Researcher: Which surface does this minibinder cover?

Modeller: A stretch of beta strands and a neighbouring loop on a Calx-beta domain-containing protein from Vibrio. It is rich in threonine and valine, with some aspartate, asparagine and glutamine.

Researcher: The target sequence is IKDDGTGPGPGTPDNDKPELSVTGGGDVNEGTDAVFTVSLSNETEAPVVVNLAPTTDGNYTAEAGDIGEMVVTYVDSNNQTQTLTVDGSGNVTIPAGITDITVTIPTTGDDVYEGDETFGLVVTESNNVTSNGTATGTATIK

The 64-residue binder starts as SSSSENAAKIAQLRALLPRFEKILAQIEEEYKKDPSPETEAQIANIRKLIANIRQQLERLEAAS

Predicted complex (target, then binder):
């Protein structure tokens, strides 16, 4: 019988589940793209679905109009760059065996310096296949 | 796969390439100001994406 979820038992051992993380963002000049790397700490045998939420509300200071449509890419096992489709709810599927995807978010700004503005990329995994379920990166538009 | 599928891929990759090149230049400047393992890893990932896009474009354009 193939692995159909009956492998290592249900429970909380975290040694088989990857940790989800987000790196990048950082300081971004107006009119350039912010880039985040969304990572899994180890390979998986099954695809992993994550929600990608560029976030400008709450304690973030950028306006929604300051950021554009995100593009999600990864490098496949044949060393070729592929794009992932983001569905209408912000979900992408990280293919099995892939540990890093790159989320690229365009920024726009006005021609007047108004101080630094921030936004976040909130990444959520809701199928209990990661050890931590959520991670966040922050970008500052200069 | 059709020739129209290849043309769409070429267009997609050509649109992405200058965006990643601009991002890389900015992140490299940030690394000079504040070196960190996180920024170093981000540079490596973006360089890898750029290199792979250029290689894909060469193959696709040569086959057209």
């Amino acid at each position: 019988i193939k692995d159909d979820g009956t492998g290592p038992g249900p429970g909380t051992p975290d040694n088989d589940k990857p940790e989800l993380s987000v790196t990048g963002g950082g300081d971004v000049n107006e009119g350039t793209d912010a880039v985040f790397t969304v990572s899994l700490s180890n390979e998986t045998e099954a695809p992993v679905v994550v929600n990608l939420a560029p976030t400008t509300d709450g304690n973030y200071t950028a306006e929604a109009g300051d950021i554009g449509e995100m593009v999600v890419t990864y490098v496949d096992s044949n060393n070729q760059t592929q794009t992932l489709t983001v569905d209408g709810s912000g979900n992408v599927t990280i293919p099995a065996g892939i540990t890093d995807i790159t989320v690229t978010i365009p920024t726009t700004g006005d021609d007047v310096y108004e101080g630094d503005e921030t936004f976040g990329l909130v990444v959520t995994e809701s199928n209990n296949v990661t050890s931590n379920g959520t991670a966040t990166g922050t970008a500052t538009i200069k | 796969s059709s020739s129209s599928e290849n043309a769409a891929k070429i267009a997609q990759l050509r649109a992405l390439l200058p965006r990643f090149e601009k991002i890389l230049a900015q992140i490299e400047e940030e690394y000079k100001k504040d070196p960190s393992p996180e920024t170093e890893a981000q540079i490596a990932n973006i360089r890898k994406l750029i290199a792979n896009i250029r290689q894909q474009l060469e193959r696709l354009e040569a086959a057209s």

Modeller: All structures and outcomes here are computed from models of the interface, not measured. The starting design has no reliable predicted placement on the target.

Researcher: Then the first mutant has no old contacts to go by. It has E30→S in helix 1, E38→D/T39→V in helix 2 and S64→Q at the tail. True or false: it would outperform the start.

Modeller: True, it is predicted to bind better, and it becomes the best design so far. Binder D38 rests against target T23 and binder S30 grazes target D27, while V39 and Q64 make no lasting contact. Such sparse contacts don't explain the gain.

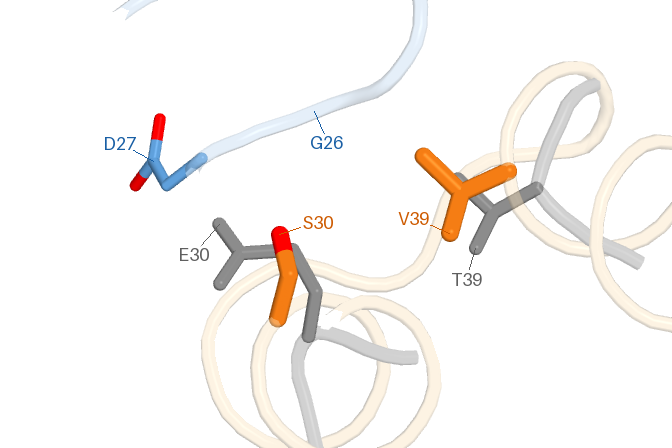
E30→S/T39→V near target G26 and D27, with old side chains gray, new ones orange and target residues blue. Dashes in these pictures mark polar contacts in a single prediction; the discussion ignores those that don't recur across predictions.

Researcher: In helix 1, L16 brushes target V71, T73 and T83, and Q26 meets target N29 and T32. In helix 2, D38 touches target T23, and Q42 hydrogen-bonds to target T37 and the backbone of T23 and V35. Would L16→I/Q26→V/D38→E/Q42→E be worth keeping?

Modeller: No, predicted binding declines sharply, leaving no dependable pose. Neither valine nor charged glutamate can donate a side-chain hydrogen bond as glutamine does, which may contribute.

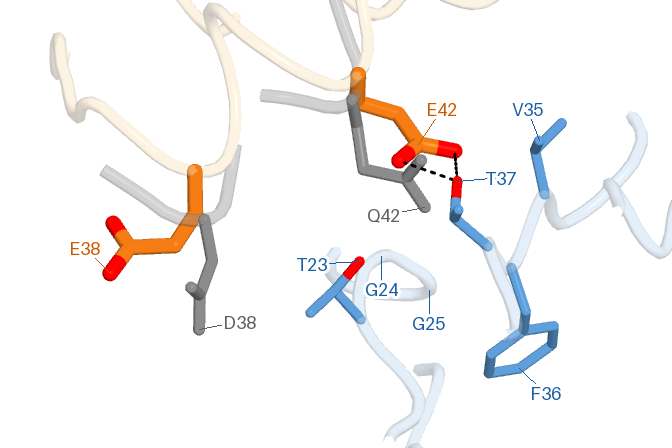
Q42→E/D38→E near target T23, V35 and T37.

Researcher: Binder K9 hydrogen-bonds to target Q82 and the T81 backbone, and F20 lies against target T73 and T104. On helix 2, N45 bonds to target T37 and T102, and N52 meets target V75 and N79. Is K9→A/F20→K/N45→H/N52→H deleterious?

Modeller: Yes, severely so in the prediction, and the binder can't be placed reliably. Alanine cannot make lysine's bonds, and a charge at position 20 probably suits the threonine methyl groups less than a ring does.

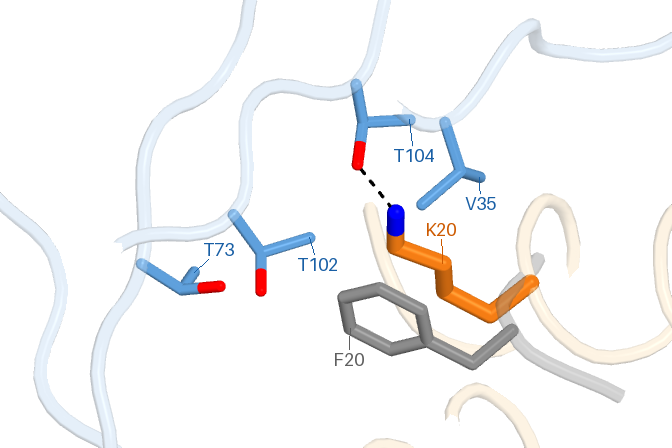
F20→K near target V35, T73, T102 and T104.

Researcher: L13→G/N45→A removes a helix 1 leucine that grazes target T81 and the asparagine bonded to target T37 and T102. True or false: it would beat the best design so far.

Modeller: False, it is expected to do far worse, with no clear pose. Glycine may loosen the helix, and alanine gives up the polar contacts.

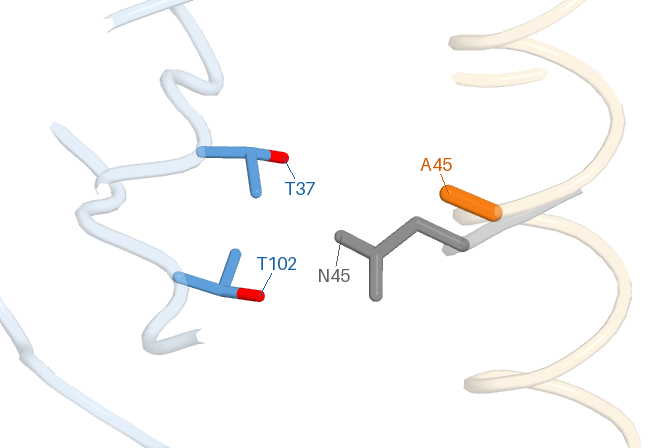
N45→A near target T37 and T102.

Researcher: Consider L16→W/R19→K/F20→I/I46→D. Binder L16 and F20 lie by target T73, R19 in helix 1 forms a salt bridge with target D33, and I46 in helix 2 brushes target V35 and T102. Would it be worth adopting?

Modeller: No, modelled binding falls steeply and no credible pose remains. Aspartate beside a valine could be costly, as could tryptophan's bulk, but the four effects can't be separated.

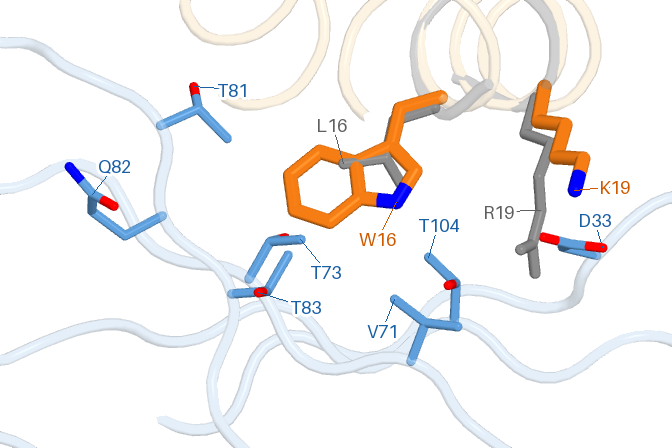
L16→W/R19→K overlaid on the earlier pose, near target D33, V71, T73 and T83.

Researcher: I23 in helix 1 sits against target D33 and V35, and N52 against target V75 and N79. Is I23→V/N52→D deleterious?

Modeller: No, it is predicted to be highly advantageous, and both replacements carry forward. Binder V23 keeps the same partners, while D52 only skims target V75, N79 and T81. Binder L13, R19 and F20 gain packing against target T81, D33 and V35 respectively, though contacts with target T23 and Q42's bond to target T37 go. The smaller valine may let helix 1 settle closer.

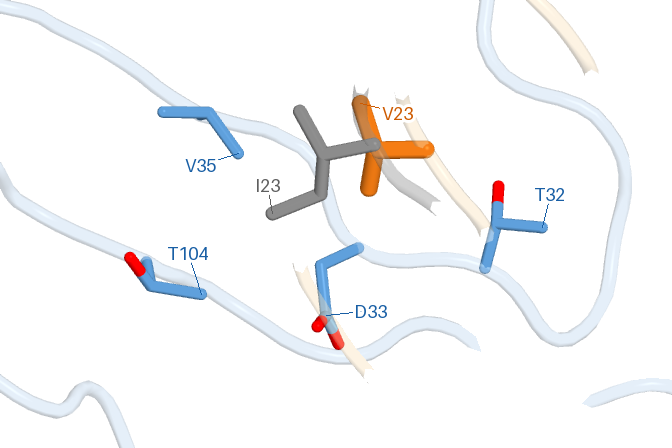
I23→V near target T32, D33, V35 and T104.

Researcher: V23→I/V39→L/L49→I/D52→N undoes that pair and alters two more helix 2 residues: V39, with no steady partner, and L49, which grazes target T102. True or false: it would bind better.

Modeller: False, the prediction is far worse. Binder I23 adds target T104, and L39, I49 and N52 meet target G25, T102 and N79 respectively. Despite other new contacts, R19 and F20 lose the packing they just gained, and Q26 loses its bond to target N29. That fits isoleucine being slightly too large at 23, without proving it.

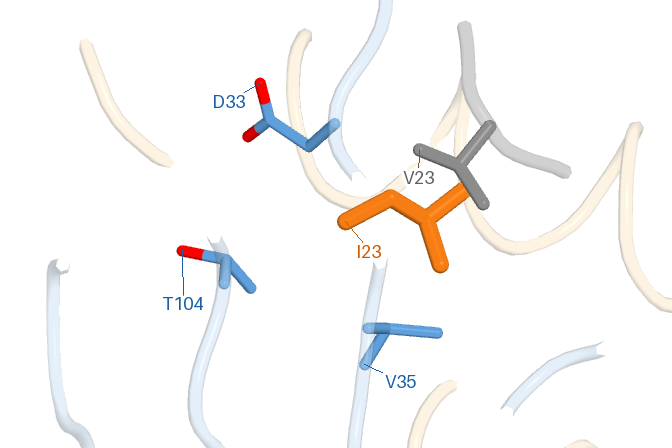
V23→I near target D33, V35 and T104.

Researcher: Binder L13 touches target T81, R19 pairs with target D33, and Q26 bonds to target N29 and T32. Q56, in helix 2, meets target Q80 and bonds to the T81 backbone. Would L13→T/R19→N/Q26→N/Q56→T be worth keeping?

Modeller: No, computed binding drops greatly, without a settled pose. The shorter polar side chains may fail to reach their partners, and position 19 loses its charge.

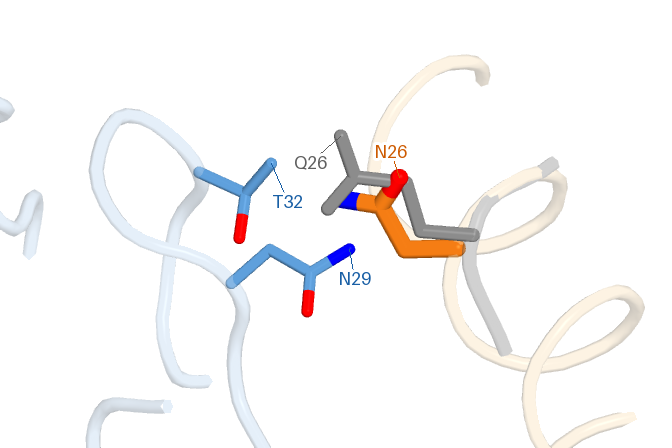
Q26→N overlaid on the earlier pose, near target N29 and T32.

Researcher: Is Q26→H/N45→Y deleterious? The glutamine bonds to target N29 and T32, the asparagine to target T37.

Modeller: Yes, strongly, according to the prediction. Binder H26 keeps the bond to N29 but loses the one to T32, while Y45 leans on T37 and bonds to target T102. Rigid rings may fit less well than amides, though these modest contact changes hardly explain so large a drop.

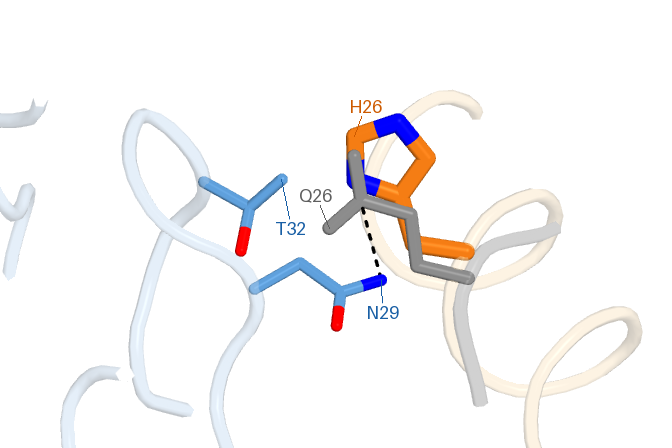
Q26→H near target N29 and T32.

Researcher: Binder L16 lightly contacts target V71 and T73, and R19 bridges to target D33. True or false: L16→Q/R19→K would outperform the best design so far.

Modeller: False, it is predicted to underperform badly, with no trustworthy pose. Lysine keeps the charge but lacks arginine's flat, multiply bonding tip, and glutamine makes a nonpolar spot polar. Either could matter.

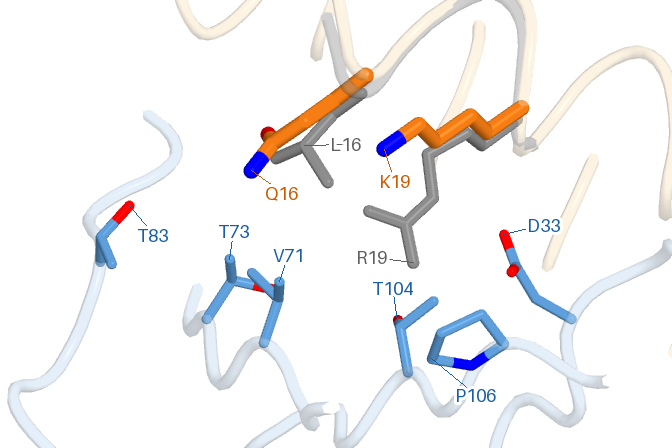
R19→K/L16→Q overlaid on the earlier pose, near target D33, V71 and T73.

Researcher: Would L49→R/Q56→R be worth adopting? L49 brushes target T102, while Q56 holds target Q80 and the T81 backbone.

Modeller: No, expected binding is much poorer and the placement becomes uncertain. Two long, positive side chains may be hard to accommodate beside these uncharged target residues.

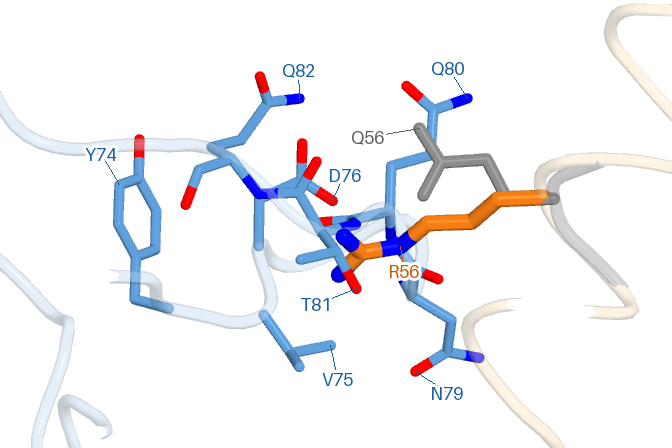
Q56→R overlaid on the earlier pose, near target N79, Q80 and T81.

Researcher: I53→H/Q56→S changes that same glutamine and a helix 2 isoleucine that skims target T81. Is it deleterious?

Modeller: Yes, the modelled loss is large. Binder H53 bonds to target T73 and touches T81, and S56 retains the backbone bond. Helix 2 gains further contacts, but in helix 1, K9 loses its bond to target T81, F20 its packing on target V35, and Q26 its bond to target N29. One helix may be gaining at the other's expense.

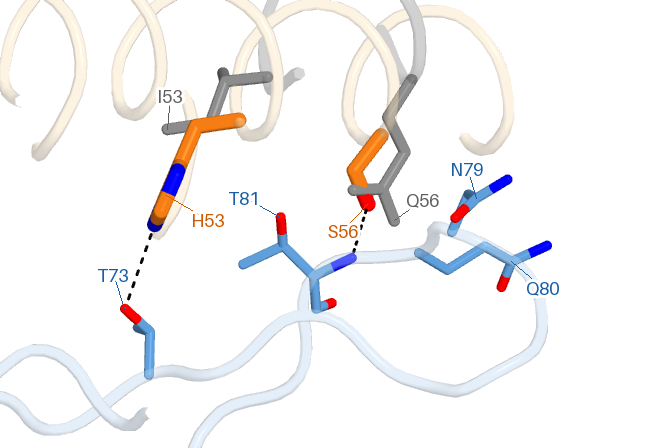
Q56→S/I53→H near target T73, N79, Q80 and T81.

Researcher: Binder R19 pairs with target D33, and I46 now rests on target V35. True or false: R19→Q/I46→V would improve binding.

Modeller: False, predicted binding is far weaker, and no firm pose emerges. Glutamine cannot form a salt bridge, and valine may fall short of V35.

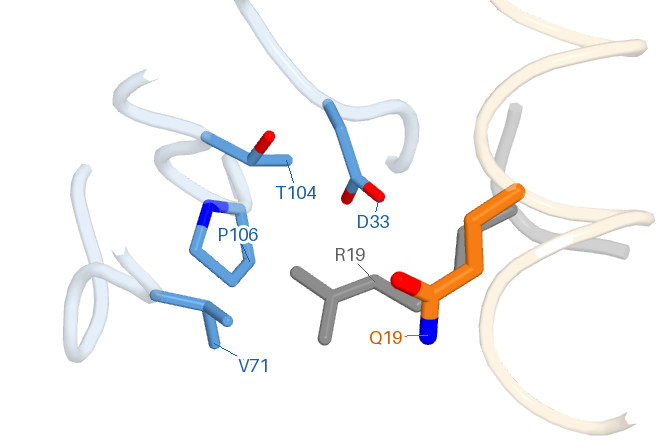
R19→Q near target D33, V71, T104 and P106.

Researcher: Would L13→F/R19→K be worth keeping, given that the old residues lie against target T81 and D33 respectively?

Modeller: No, binding declines heavily in the model. Binder K19 keeps the salt bridge, but F13 only grazes T81. Helix 2 picks up contacts, while K9 loses its bond to the T81 backbone and F20 leaves target V35. Preserving the charge pair seems insufficient, although the bulkier ring at 13 could be responsible.

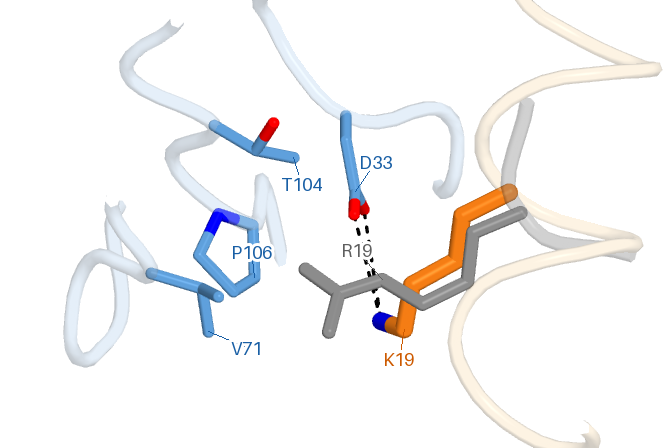
R19→K beside target D33, with V71, T104 and P106.

Researcher: Binder L16 brushes target V71 and T73, and V23 covers target D33 and V35. Is L16→M/V23→N deleterious?

Modeller: Yes, it is computed to be much worse, with no reliable placement. Asparagine is near valine in size, but its amide probably pays a price for shedding water against V35.

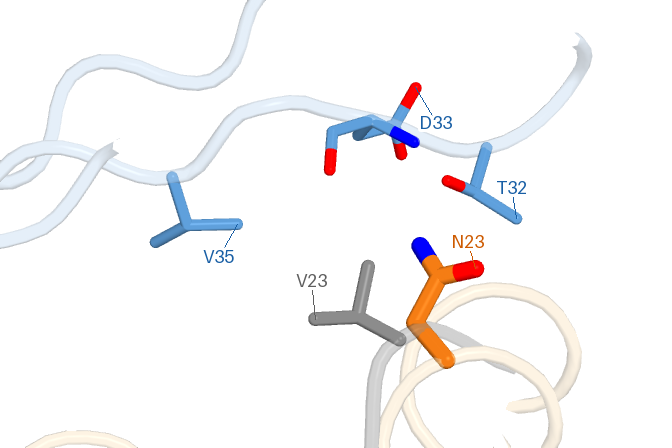
V23→N overlaid on the earlier pose, near target T32, D33 and V35.

Researcher: K22 in helix 1 bonds to the target's G31 backbone and touches T32, while Q56 engages target Q80 and the T81 backbone. True or false: K22→R/Q56→D would outperform the best design so far.

Modeller: True, it is predicted to bind better, and both replacements stay. Binder R22 has no persistent contact, but D56 keeps glutamine's contacts and adds a hydrogen bond to the side chain of target T81. A short carboxylate accepting a bond from that hydroxyl is a plausible reason, though neither replacement appears alone.

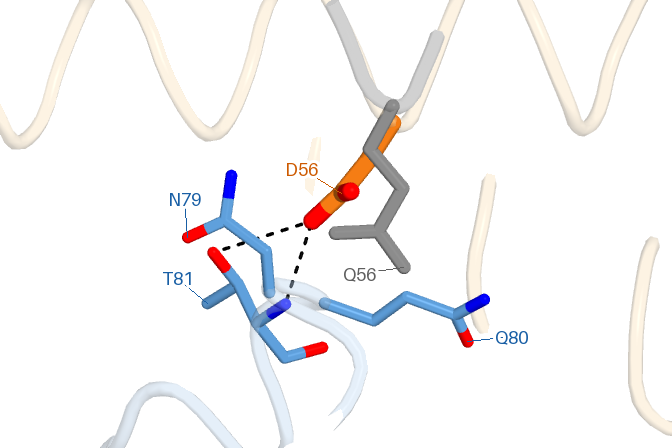
Q56→D near target N79, Q80 and T81.

Researcher: Would R19→Y/D56→Y be worth adopting? It replaces the binder's partners for target D33 and for target Q80 and T81.

Modeller: No, predicted binding falls a long way, and the pose is unresolved. Tyrosine cannot supply the salt bridge, and is probably too large to reproduce aspartate's bonds.

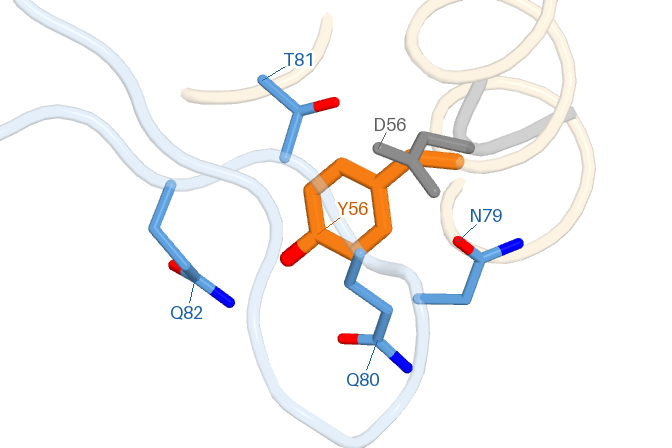
D56→Y overlaid on the earlier pose, near target N79, Q80, T81 and Q82.

Researcher: Binder V23 sits on target D33 and V35, and Q26 now touches target N29 and bonds to the D27 backbone. Q42 bonds to the target's V35 backbone, and I53 grazes target T81. Is V23→W/Q26→T/Q42→T/I53→N deleterious?

Modeller: Yes, very much so in the prediction, which gives no convincing pose. Tryptophan likely crowds the space that valine fills, and the threonines may not reach the target backbone.

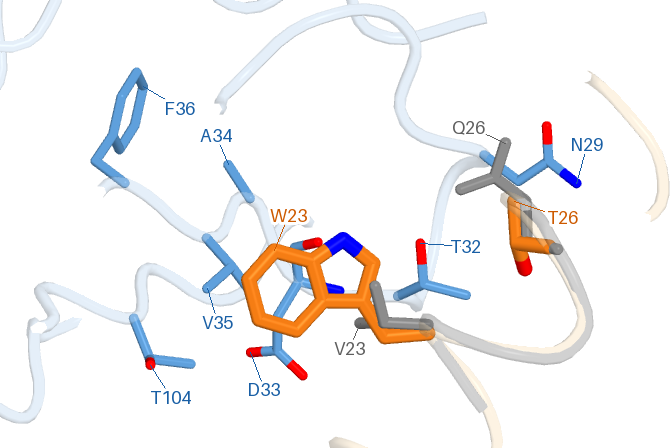
V23→W/Q26→T overlaid on the earlier pose, near target N29, T32, D33 and V35.

Researcher: Which design is best overall?

Modeller: The one carrying K22→R/I23→V/E30→S/E38→D/T39→V/N52→D/Q56→D/S64→Q. Its interface is modelled confidently, and it is predicted to bind far better than the start.

Its sequence is SSSSENAAKIAQLRALLPRFERVLAQIEESYKKDPSPDVEAQIANIRKLIADIRQDLERLEAAQ

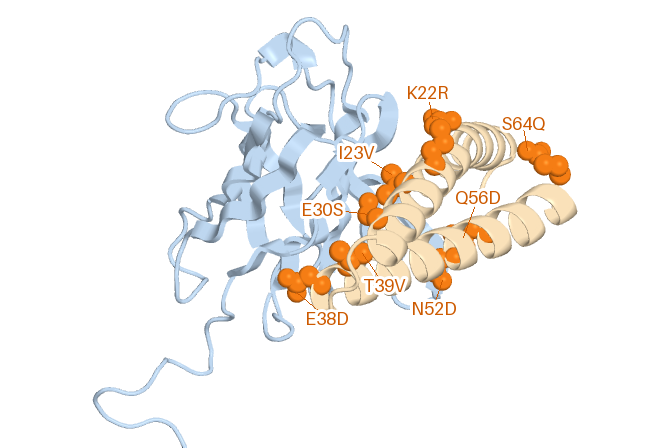
The final complex, with the target pale blue, the binder pale orange and side chains that differ from the start as orange spheres.

Researcher: What does this target want from a binder?

Modeller: The predictions favor a nonpolar centre with polar contacts around it. Binder F20, V23 and I46 gather on target V35, with compact valine preferred at 23, and R19 pairs with target D33 alongside. Binder Q26 and Q42 offer amides long enough to reach the target backbone at D27 and V35. Binder K9, L13, D56 and R59 hold the target strand from Q80 to Q82, with a hydrogen-bond donor at 9, leucine packing at 13 and a short acceptor at 56.

They disfavor bulk or polarity at 23, charge at 20 or 46, losing arginine at 19, shortening the two glutamines, and large side chains at 56. Every mutant combines replacements, so each of these preferences is an inference. Avoid, too, trading away helix 1's packing: mutants that gain other contacts while F20 leaves target V35 are predicted to bind much worse.